# Tuning a nanobody against the toxin YoeB

The surface this nanobody covers on YoeB, a toxin from the Parcubacteria group, has two characters. One part is a patch of aromatic and other nonpolar side chains, spread over a loop and nearby strands. Beside it lies a positively charged stretch, rich in lysine and arginine.

Target sequence: MYTLSPTRRYVDAAKKFNEKTKEKLKAQHELLAENPFHPSLRTKPLKGKLRGIFSFRIGRDRRGLFAINTQDKIIELLRLDWRSRIYQ

Starting binder, a 118-residue VHH: QVQLVESGGGLVQAGGSLRLSCAASGSTSSSLMMGWYRQAPGKQRDFLAVITGNGRTYYADSVKGRFTISRDNAKNTAYLQMNSLKVEDTAVYYCAAMDADDADSDYWGQGTQVTVSS

The predicted pose of the binder on its target:
């Protein structure tokens, strides 16, 4: 339903994941395209300088940041990192 | 901590309307995103709608045009107006809240049953 549009930064971070984490990321991308608020994503709104952006969960320790363009049905995949680093 | 209490569920005829309410209490904030989900027997919990703290709304395609989410920040309450109800809308409806400040906690209500009869 939604088209996923990753940034270069996002793609570069994804390339560094091991195969197990890449499989989890693929599953989360399928959910994002269907429904960015699917319960398994654990989508959360961000605040402050990141207001208007959302995070989703990949396994226990990774997060991705995204924005939703509802008009064009595009999800912009912005960042992908450890949960401890993703908001820096 | 945030507690969520749903109300407004019940039995309604197909084609009818129902309004659900979700009151949030405890350590609430205006940055809280609130949403509605539902679960029919034997199915996964499905997304319906969310409303952000500043009032942006997002809907599942399956309910867009029939369901409307809104909020009253003074009462810390979210609403789901459901119109043109179908038998397929029969489910337990859950309120959820997501706090921008809490990295891993989601808050869920107990659920309210909505039954649509033909």
């Amino acid at each position: 339903m939604y088209t996923l549009s990753p940034t270069r930064r996002y793609v570069d971070a994804a390339k560094k994941f091991n195969e197990k984490t890449k499989e989890k990321l693929k599953a989360q991308h399928e959910l994002l395209a269907e429904n960015p608020f699917h319960p398994s994503l654990r989508t959360k709104p961000l605040k402050g300088k990141l207001r208007g952006i959302f995070s989703f969960r990949i396994g226990r320790d990774r997060r991705g940041l995204f924005a939703i363009n509802t008009q064009d049905k595009i999800i912009e995949l912005l960042r992908l990192d450890w949960r401890s680093r993703i908001y820096q | 901590q945030v507690q969520l209490v749903e109300s407004g569920g019940g039995l309604v005829q197909a084609g009818g309307s129902l309004r659900l309410s979700c009151a949030a209490s405890g350590s609430t904030s205006s940055s809280l995103m609130m949403g509605w989900y539902r679960q029919a027997p034997g199915k996964q919990r499905d997304f319906l709608a969310v409303i952000t703290g500043n009032g942006r709304t997002y809907y599942a395609d399956s309910v867009k045009g029939r369901f409307t989410i809104s909020r009253d920040n003074a009462k810390n309450t979210a609403y789901l107006q459901m119109n043109s109800l179908k038998v397929e809308d029969t489910a337990v409806y859950y309120c959820a809240a997501m706090d921008a400040d809490d990295a891993d906690s989601d808050y869920w209500g107990q659920g309210t049953q909505v039954t649509v009869s033909s």

Residues are numbered sequentially along each chain, with no antibody numbering scheme. Every structure and verdict here reflects a computer model's view of the interface, and none is a laboratory measurement.

At the outset, the binder's Met33, Phe47, Val50 and Tyr58 gather around the target's Phe37, while Met33, Thr52 and Tyr58 meet the target's Phe54. In the binder's third variable loop, CDR3, Asp101, Asp104 and Asp106 form salt bridges with the basic stretch. A script picks the mutations, and each mutant is built from and compared with the incumbent, the best design so far.

## The three binding loops

The first change is p.Met33Thr/p.Asp101Tyr/p.Asp102Tyr, and its predicted effect is a far looser hold on the target. In the starting binder, Met33 of CDR1 lies against the target's Phe37, Pro45 and Phe54, Asp101 pairs with Lys47, and Asp102 grazes Lys44. The mutant has no reliable modelled position on the target. Shortening a nonpolar side chain while removing negative charge beside lysines could hurt in both ways, but the causes cannot be separated here.

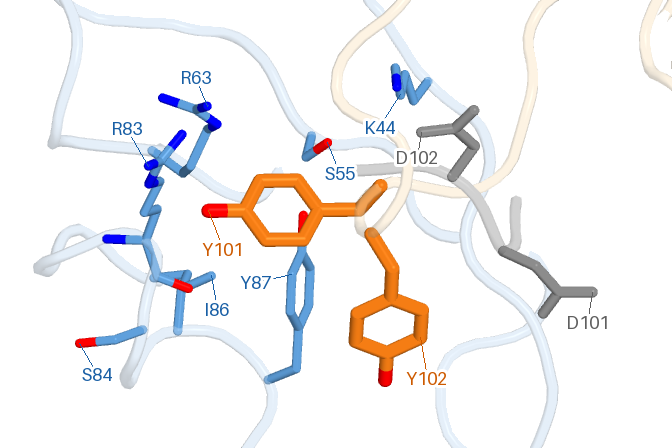
p.Asp101Tyr/p.Asp102Tyr laid onto the earlier pose near target Lys44, Arg63 and Tyr87, with old side chains gray, new ones orange and target residues blue. Here and below, any dashes link polar atoms that lie close in one sampled model; the discussion ignores those that don't recur across predictions.

Once p.Thr57Ala is introduced, the nanobody is predicted to bind more tightly, and this mutant becomes the incumbent. Neither threonine nor alanine at this CDR2 position keeps steady contact with the target. Elsewhere, the binder's Ser31 now rests on the target's Lys47, and its Ala100 on Leu46. A small shift in seating is possible, but the contacts offer no direct explanation.

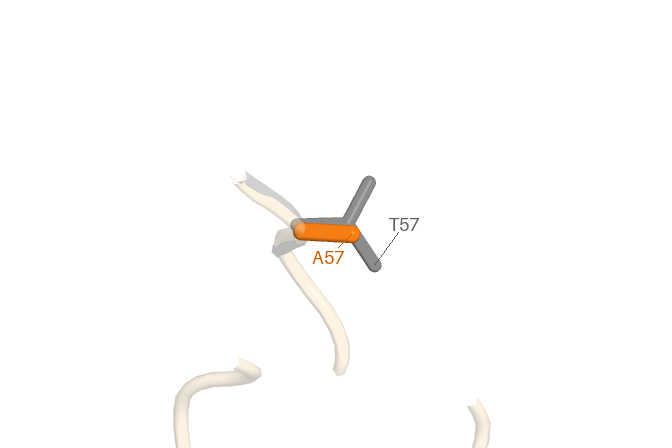
p.Thr57Ala, with no target residue near enough to draw.

The predicted interface of p.Ser31Gly/p.Val50Thr/p.Ala100Tyr is far worse than the incumbent's. Before the change, the binder's Ser31, Val50 and Ala100 touch the target's Lys47, Phe37 and Leu46, respectively. Afterwards, the model cannot place the binder with confidence. Threonine puts a hydroxyl against an aromatic face and tyrosine needs much more room than alanine, so there is more than one suspect.

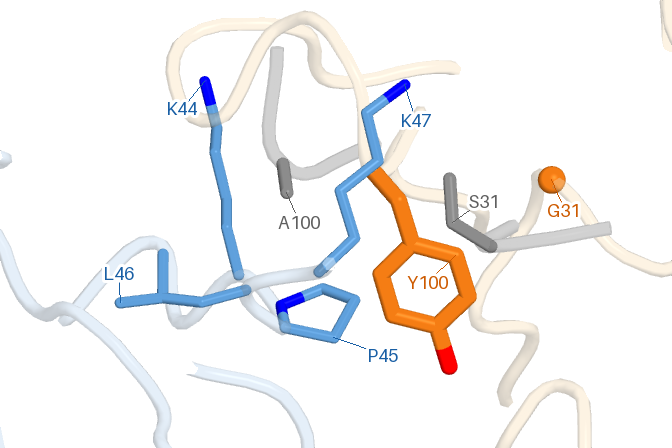
p.Ser31Gly/p.Ala100Tyr laid onto the earlier pose beside target Lys44, Pro45, Leu46 and Lys47.

## CDR3 along the lysine-rich loop

Next comes p.Asn54Asp/p.Ala103Leu, with a predicted hold neither tighter nor looser. In CDR2, Asp54 turns a glancing contact with the target's Arg51 into a salt bridge. In CDR3, where alanine only brushed the target's Lys44 and Arg63, Leu103 settles against Lys44 and Tyr87. Both look like sensible chemistry, yet the added contacts bring no clear gain, and the incumbent stays.

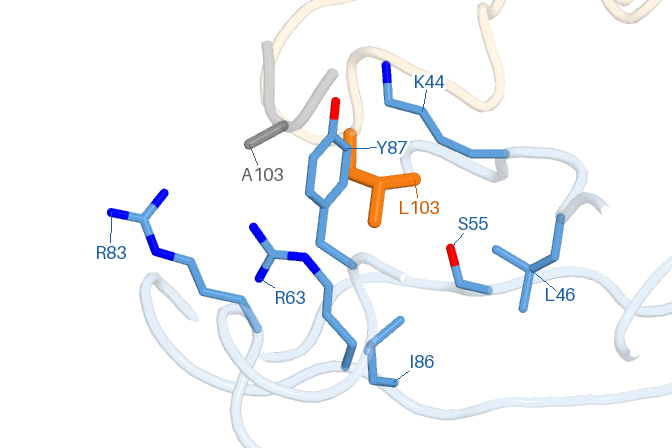
p.Ala103Leu among target Lys44, Leu46, Arg63 and Tyr87.

With p.Ala100Glu, the nanobody becomes a far weaker binder in the prediction. Alanine sat against the target's Leu46. Glutamate lies along Pro45 and Lys47 instead, without forming a salt bridge, and the binder's Ser31 loses Lys47. A nearby lysine does not guarantee an acid a partner, and this spot may be too snug for a long, charged side chain.

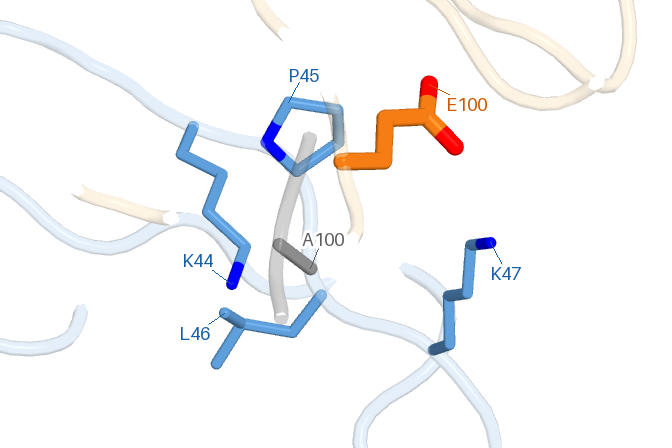
p.Ala100Glu beside target Pro45, Leu46 and Lys47.

For p.Asp101Asn/p.Ala103Leu/p.Ser105Asn, the modelled interface is better than the incumbent's, and all three mutations are carried forward. Asn101 replaces the salt bridge to the target's Lys47 with a hydrogen bond, while the binder's Ser31 loses that lysine. Leu103 nestles against the target's Lys44, Leu46 and Tyr87, and Asn105, much like the serine before it, makes only light contact. Leucine's packing is an appealing explanation, but it also appeared in a mutant that merely tied, so the credit belongs to the combination.

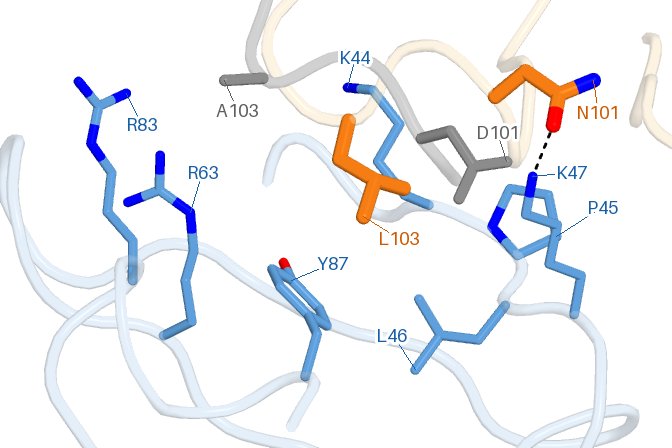
p.Asp101Asn/p.Ala103Leu with target Lys44, Leu46, Lys47 and Tyr87.

The change p.Leu103Gly gives a looser predicted hold. Leucine's contacts with the target's Lys44, Leu46 and Tyr87 dwindle to a faint touch on Lys44, and the binder's Ala100 comes off Pro45. This suggests that a nonpolar side chain is useful here, although glycine may also make the loop floppier.

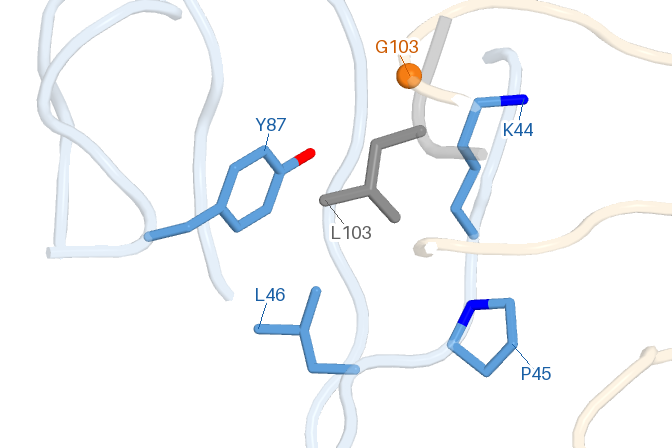
p.Leu103Gly beside target Lys44, Leu46 and Tyr87.

## The aromatic patch and the arginines

Once p.Tyr58His/p.Leu103Tyr/p.Asn105His is in place, the binder is expected to be far weaker. Tyr58 in CDR2 spanned the target's Phe37, Phe54, Ile68 and Thr70, but histidine keeps only Phe37. Tyr103 retains Lys44 and Tyr87 while missing Leu46, and His105 makes a backbone hydrogen bond to Lys44. The binder also loses Arg56's hydrogen bond to Thr70 and Asp106's packing on Arg42. The smaller, more polar ring at 58 is a plausible cause, though it is not tested alone.

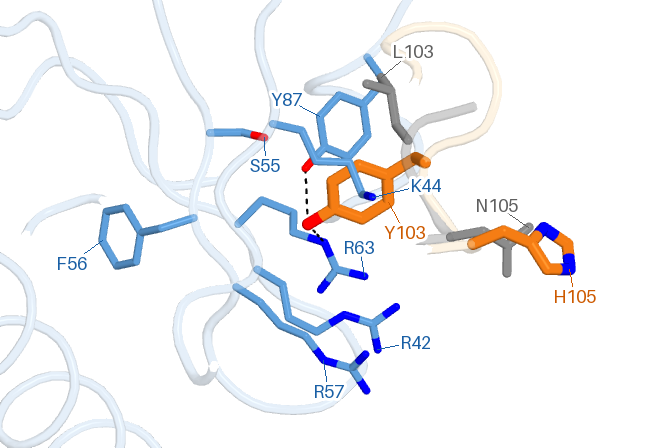
p.Leu103Tyr/p.Asn105His near target Arg42, Lys44, Arg63 and Tyr87.

The computed interface for p.Asp104Ala/p.Asn105Tyr falls far below the incumbent's. The binder's Asp104 had salt bridges to the target's Arg63 and Arg83 and a backbone hydrogen bond to Arg42, while Asn105 only skimmed Arg42 and Lys44. No dependable binding arrangement emerges for the mutant. Alanine cannot balance the arginines' charge, which probably matters, but the bulky tyrosine may contribute too.

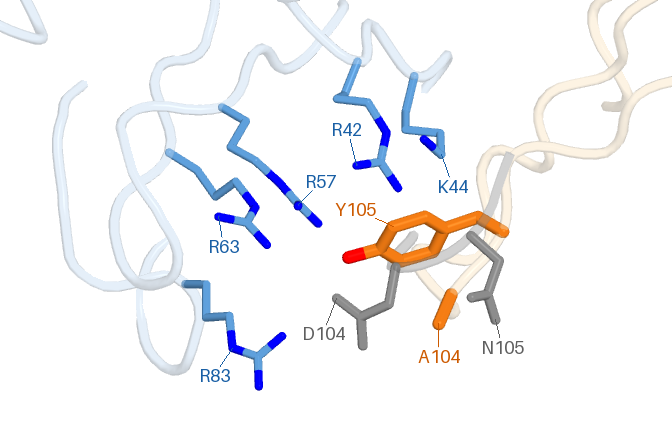
p.Asp104Ala/p.Asn105Tyr laid onto the earlier pose near target Arg42, Arg63 and Arg83.

The single change p.Tyr58Gly leaves the predicted hold far looser. Glycine removes the ring that covered the target's Phe37, Phe54, Ile68 and Thr70, and the model no longer settles on a placement. With nothing else altered, this points to Tyr58 as an anchor on the nonpolar patch.

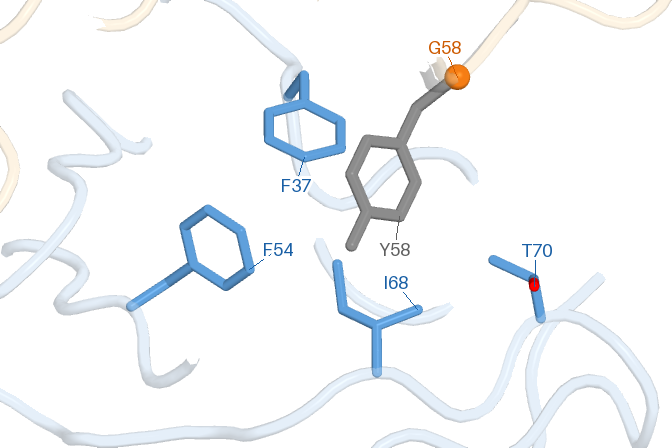
p.Tyr58Gly laid onto the earlier pose against target Phe37, Phe54, Ile68 and Thr70.

With p.Arg56Ser/p.Asp102Pro/p.Asp106Gly introduced, predicted binding is far weaker. Ser56 gives up the hydrogen bond to the target's Thr70, and Gly106 gives up aspartate's salt bridges to Arg42 and Lys44. Pro102 trades a slight touch on Lys44 for packing on Tyr87. The binder's Asn101 and Asp104 gain backbone hydrogen bonds to Lys44, but Ala100 loses Pro45, Asn101 loses Lys47 and Leu103 loses Lys44. CDR3 seems to rearrange without making up for the missing polar contacts.

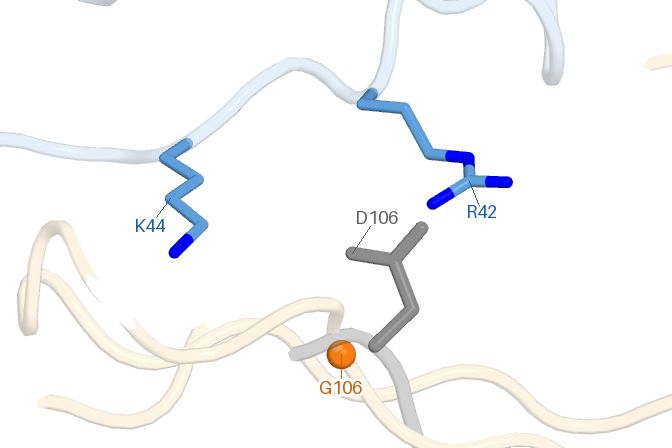
p.Asp106Gly beside target Arg42 and Lys44.

The interface predicted for p.Val50Ile/p.Ala100Val is far poorer than the incumbent's. The binder's Val50 sat on the target's Phe37, and Ala100 fitted against Pro45, Leu46 and Lys47. The mutant cannot be positioned with any certainty. Both mutations stay nonpolar and add only a little bulk, which suggests that at least one site has no room to spare.

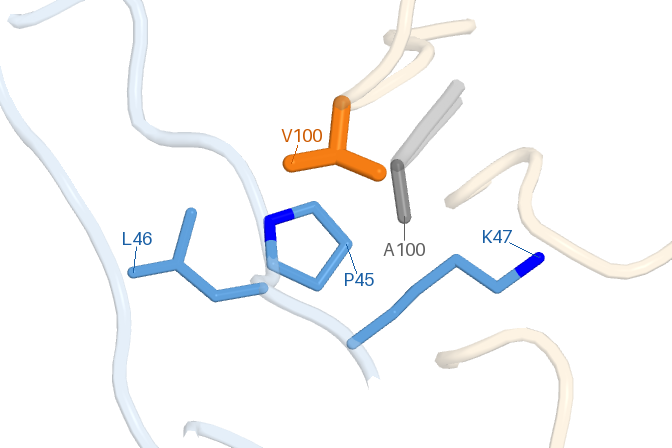
p.Ala100Val with target Pro45, Leu46 and Lys47.

Another change is p.Tyr58Gln, and the expected hold is far looser. Tyrosine's spread over the target's Phe37, Phe54, Ile68 and Thr70 gives way to an uncertain binding position. Glutamine has length and can hydrogen bond, but lacks a broad, flat face. Taken with glycine and histidine, it suggests that this patch needs a large aromatic ring.

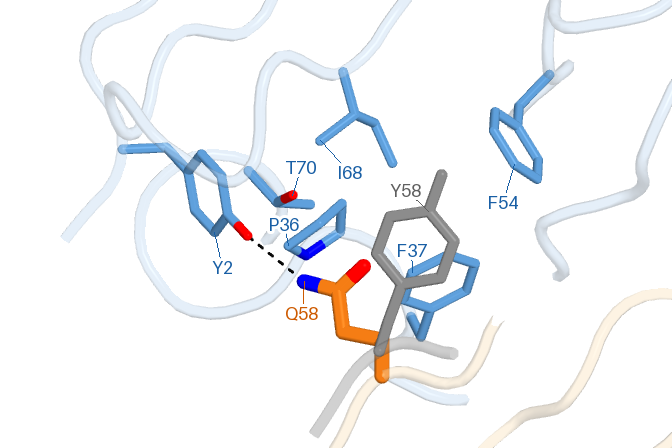
p.Tyr58Gln among target Phe37, Phe54, Ile68 and Thr70.

Once p.Asp106Trp is introduced, the nanobody is a weaker binder in the model. Tryptophan still lies against the target's Arg42, and it adds packing and a hydrogen bond to the backbone of Thr43, but the salt bridges to Arg42 and Lys44 vanish. The binder's Trp108 gains Pro39 while its Met33 loses Phe54. Extra surface appears to be a poor trade for well-placed charge.

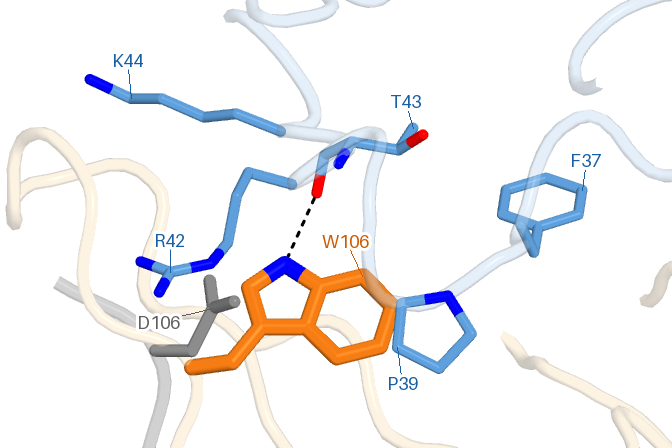
p.Asp106Trp near target Arg42, Thr43 and Lys44.

## CDR1 and the neighboring loops

The modelled interface of p.Met33Thr on its own is worse than the incumbent's. Methionine reached the target's Phe37, Pro45 and Phe54, whereas threonine reaches only Pro45. The binder's Met98 picks up Pro45, but its Thr52 slips off Phe54. A long, flexible side chain seems suited to spanning these rings. The setback is milder than in the first mutant, hinting that the tyrosines added to that loss, although the background has since changed.

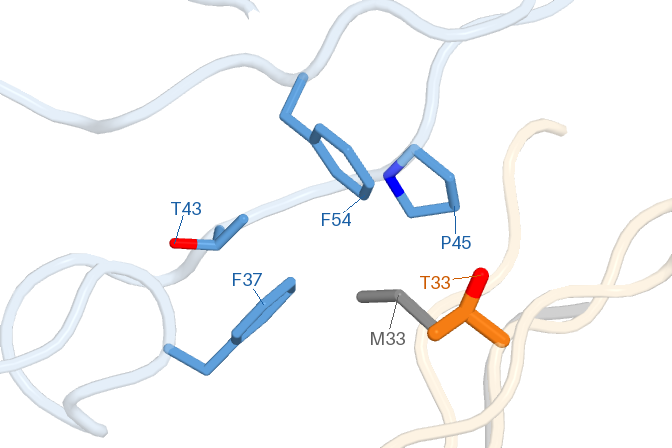
p.Met33Thr with target Phe37, Pro45 and Phe54.

The change p.Ser29Phe/p.Leu32Ile gives a tighter predicted hold, and this mutant takes over as the incumbent. Neither CDR1 position has a lasting target contact before or after. In CDR3, Asp102 gains a backbone hydrogen bond to the target's Lys44, while Met98 stops packing on it. The pair may shape the loops from within, but the contacts do not explain the gain or single out either mutation.

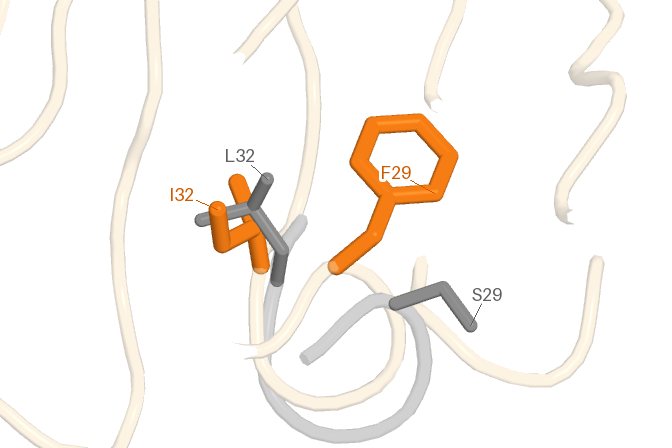
p.Ser29Phe/p.Leu32Ile, with no target residue close enough to show.

With p.Thr52Ser/p.Asp99Gly, the nanobody is predicted to be a far weaker binder. Serine lacks threonine's methyl group and loses the target's Phe54. Gly99 only grazes Lys44 and Pro45, much as aspartate grazed Lys44. The binder's Ala100 also loses Pro45, and Asp102 and Leu103 lose their bonding and packing with Lys44. Thinner cover on Phe54 and a more flexible CDR3 could both play a part.

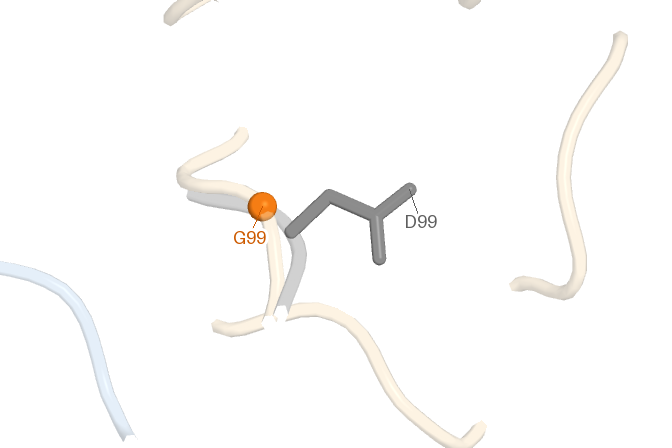
p.Asp99Gly, with no target residue within drawing range.

## What the YoeB surface asks of a binder

The best design overall carries p.Ser29Phe/p.Leu32Ile/p.Thr57Ala/p.Asp101Asn/p.Ala103Leu/p.Ser105Asn. It is predicted to bind far better than the starting nanobody, and its interface is modelled with confidence.

Final binder: QVQLVESGGGLVQAGGSLRLSCAASGSTFSSIMMGWYRQAPGKQRDFLAVITGNGRAYYADSVKGRFTISRDNAKNTAYLQMNSLKVEDTAVYYCAAMDANDLDNDYWGQGTQVTVSS

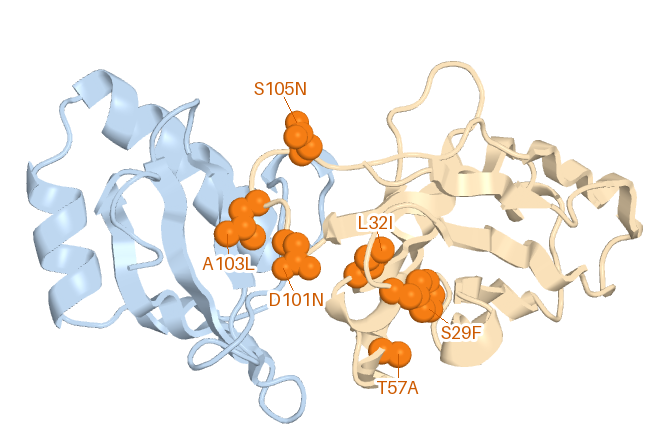
The whole final complex, with the target pale blue, the binder pale orange and side chains that differ from the start as orange spheres.

On the nonpolar patch around the target's Phe37 and Phe54, the predictions favor a large aromatic ring at binder position 58 and a long nonpolar side chain at 33, supplied by tyrosine and methionine. Val50 and Thr52 fill in around them, though these were only changed alongside other residues. The framework's Tyr37, Phe47 and Asp61 contact the target's Phe37 backbone, Phe37 ring and Lys73, respectively, and were never varied.

Along the basic stretch, the predictions favor acids with specific partners: the binder's Asp106 with the target's Arg42 and Lys44 and, on less direct evidence, Asp104 with Arg63 and Arg83. Neutral asparagine serves at binder position 101, facing Lys47. Position 100 appears to need a small residue such as alanine, and 103 suits a leucine lying against the target's Lys44 and Tyr87. Ala57 and the Phe29/Ile32 pair are worth keeping despite having no steady contact.

The predictions argue against shrinking Tyr58 or Met33, enlarging or charging Ala100, stripping Leu103 to glycine, and exchanging the paired aspartates for uncharged side chains.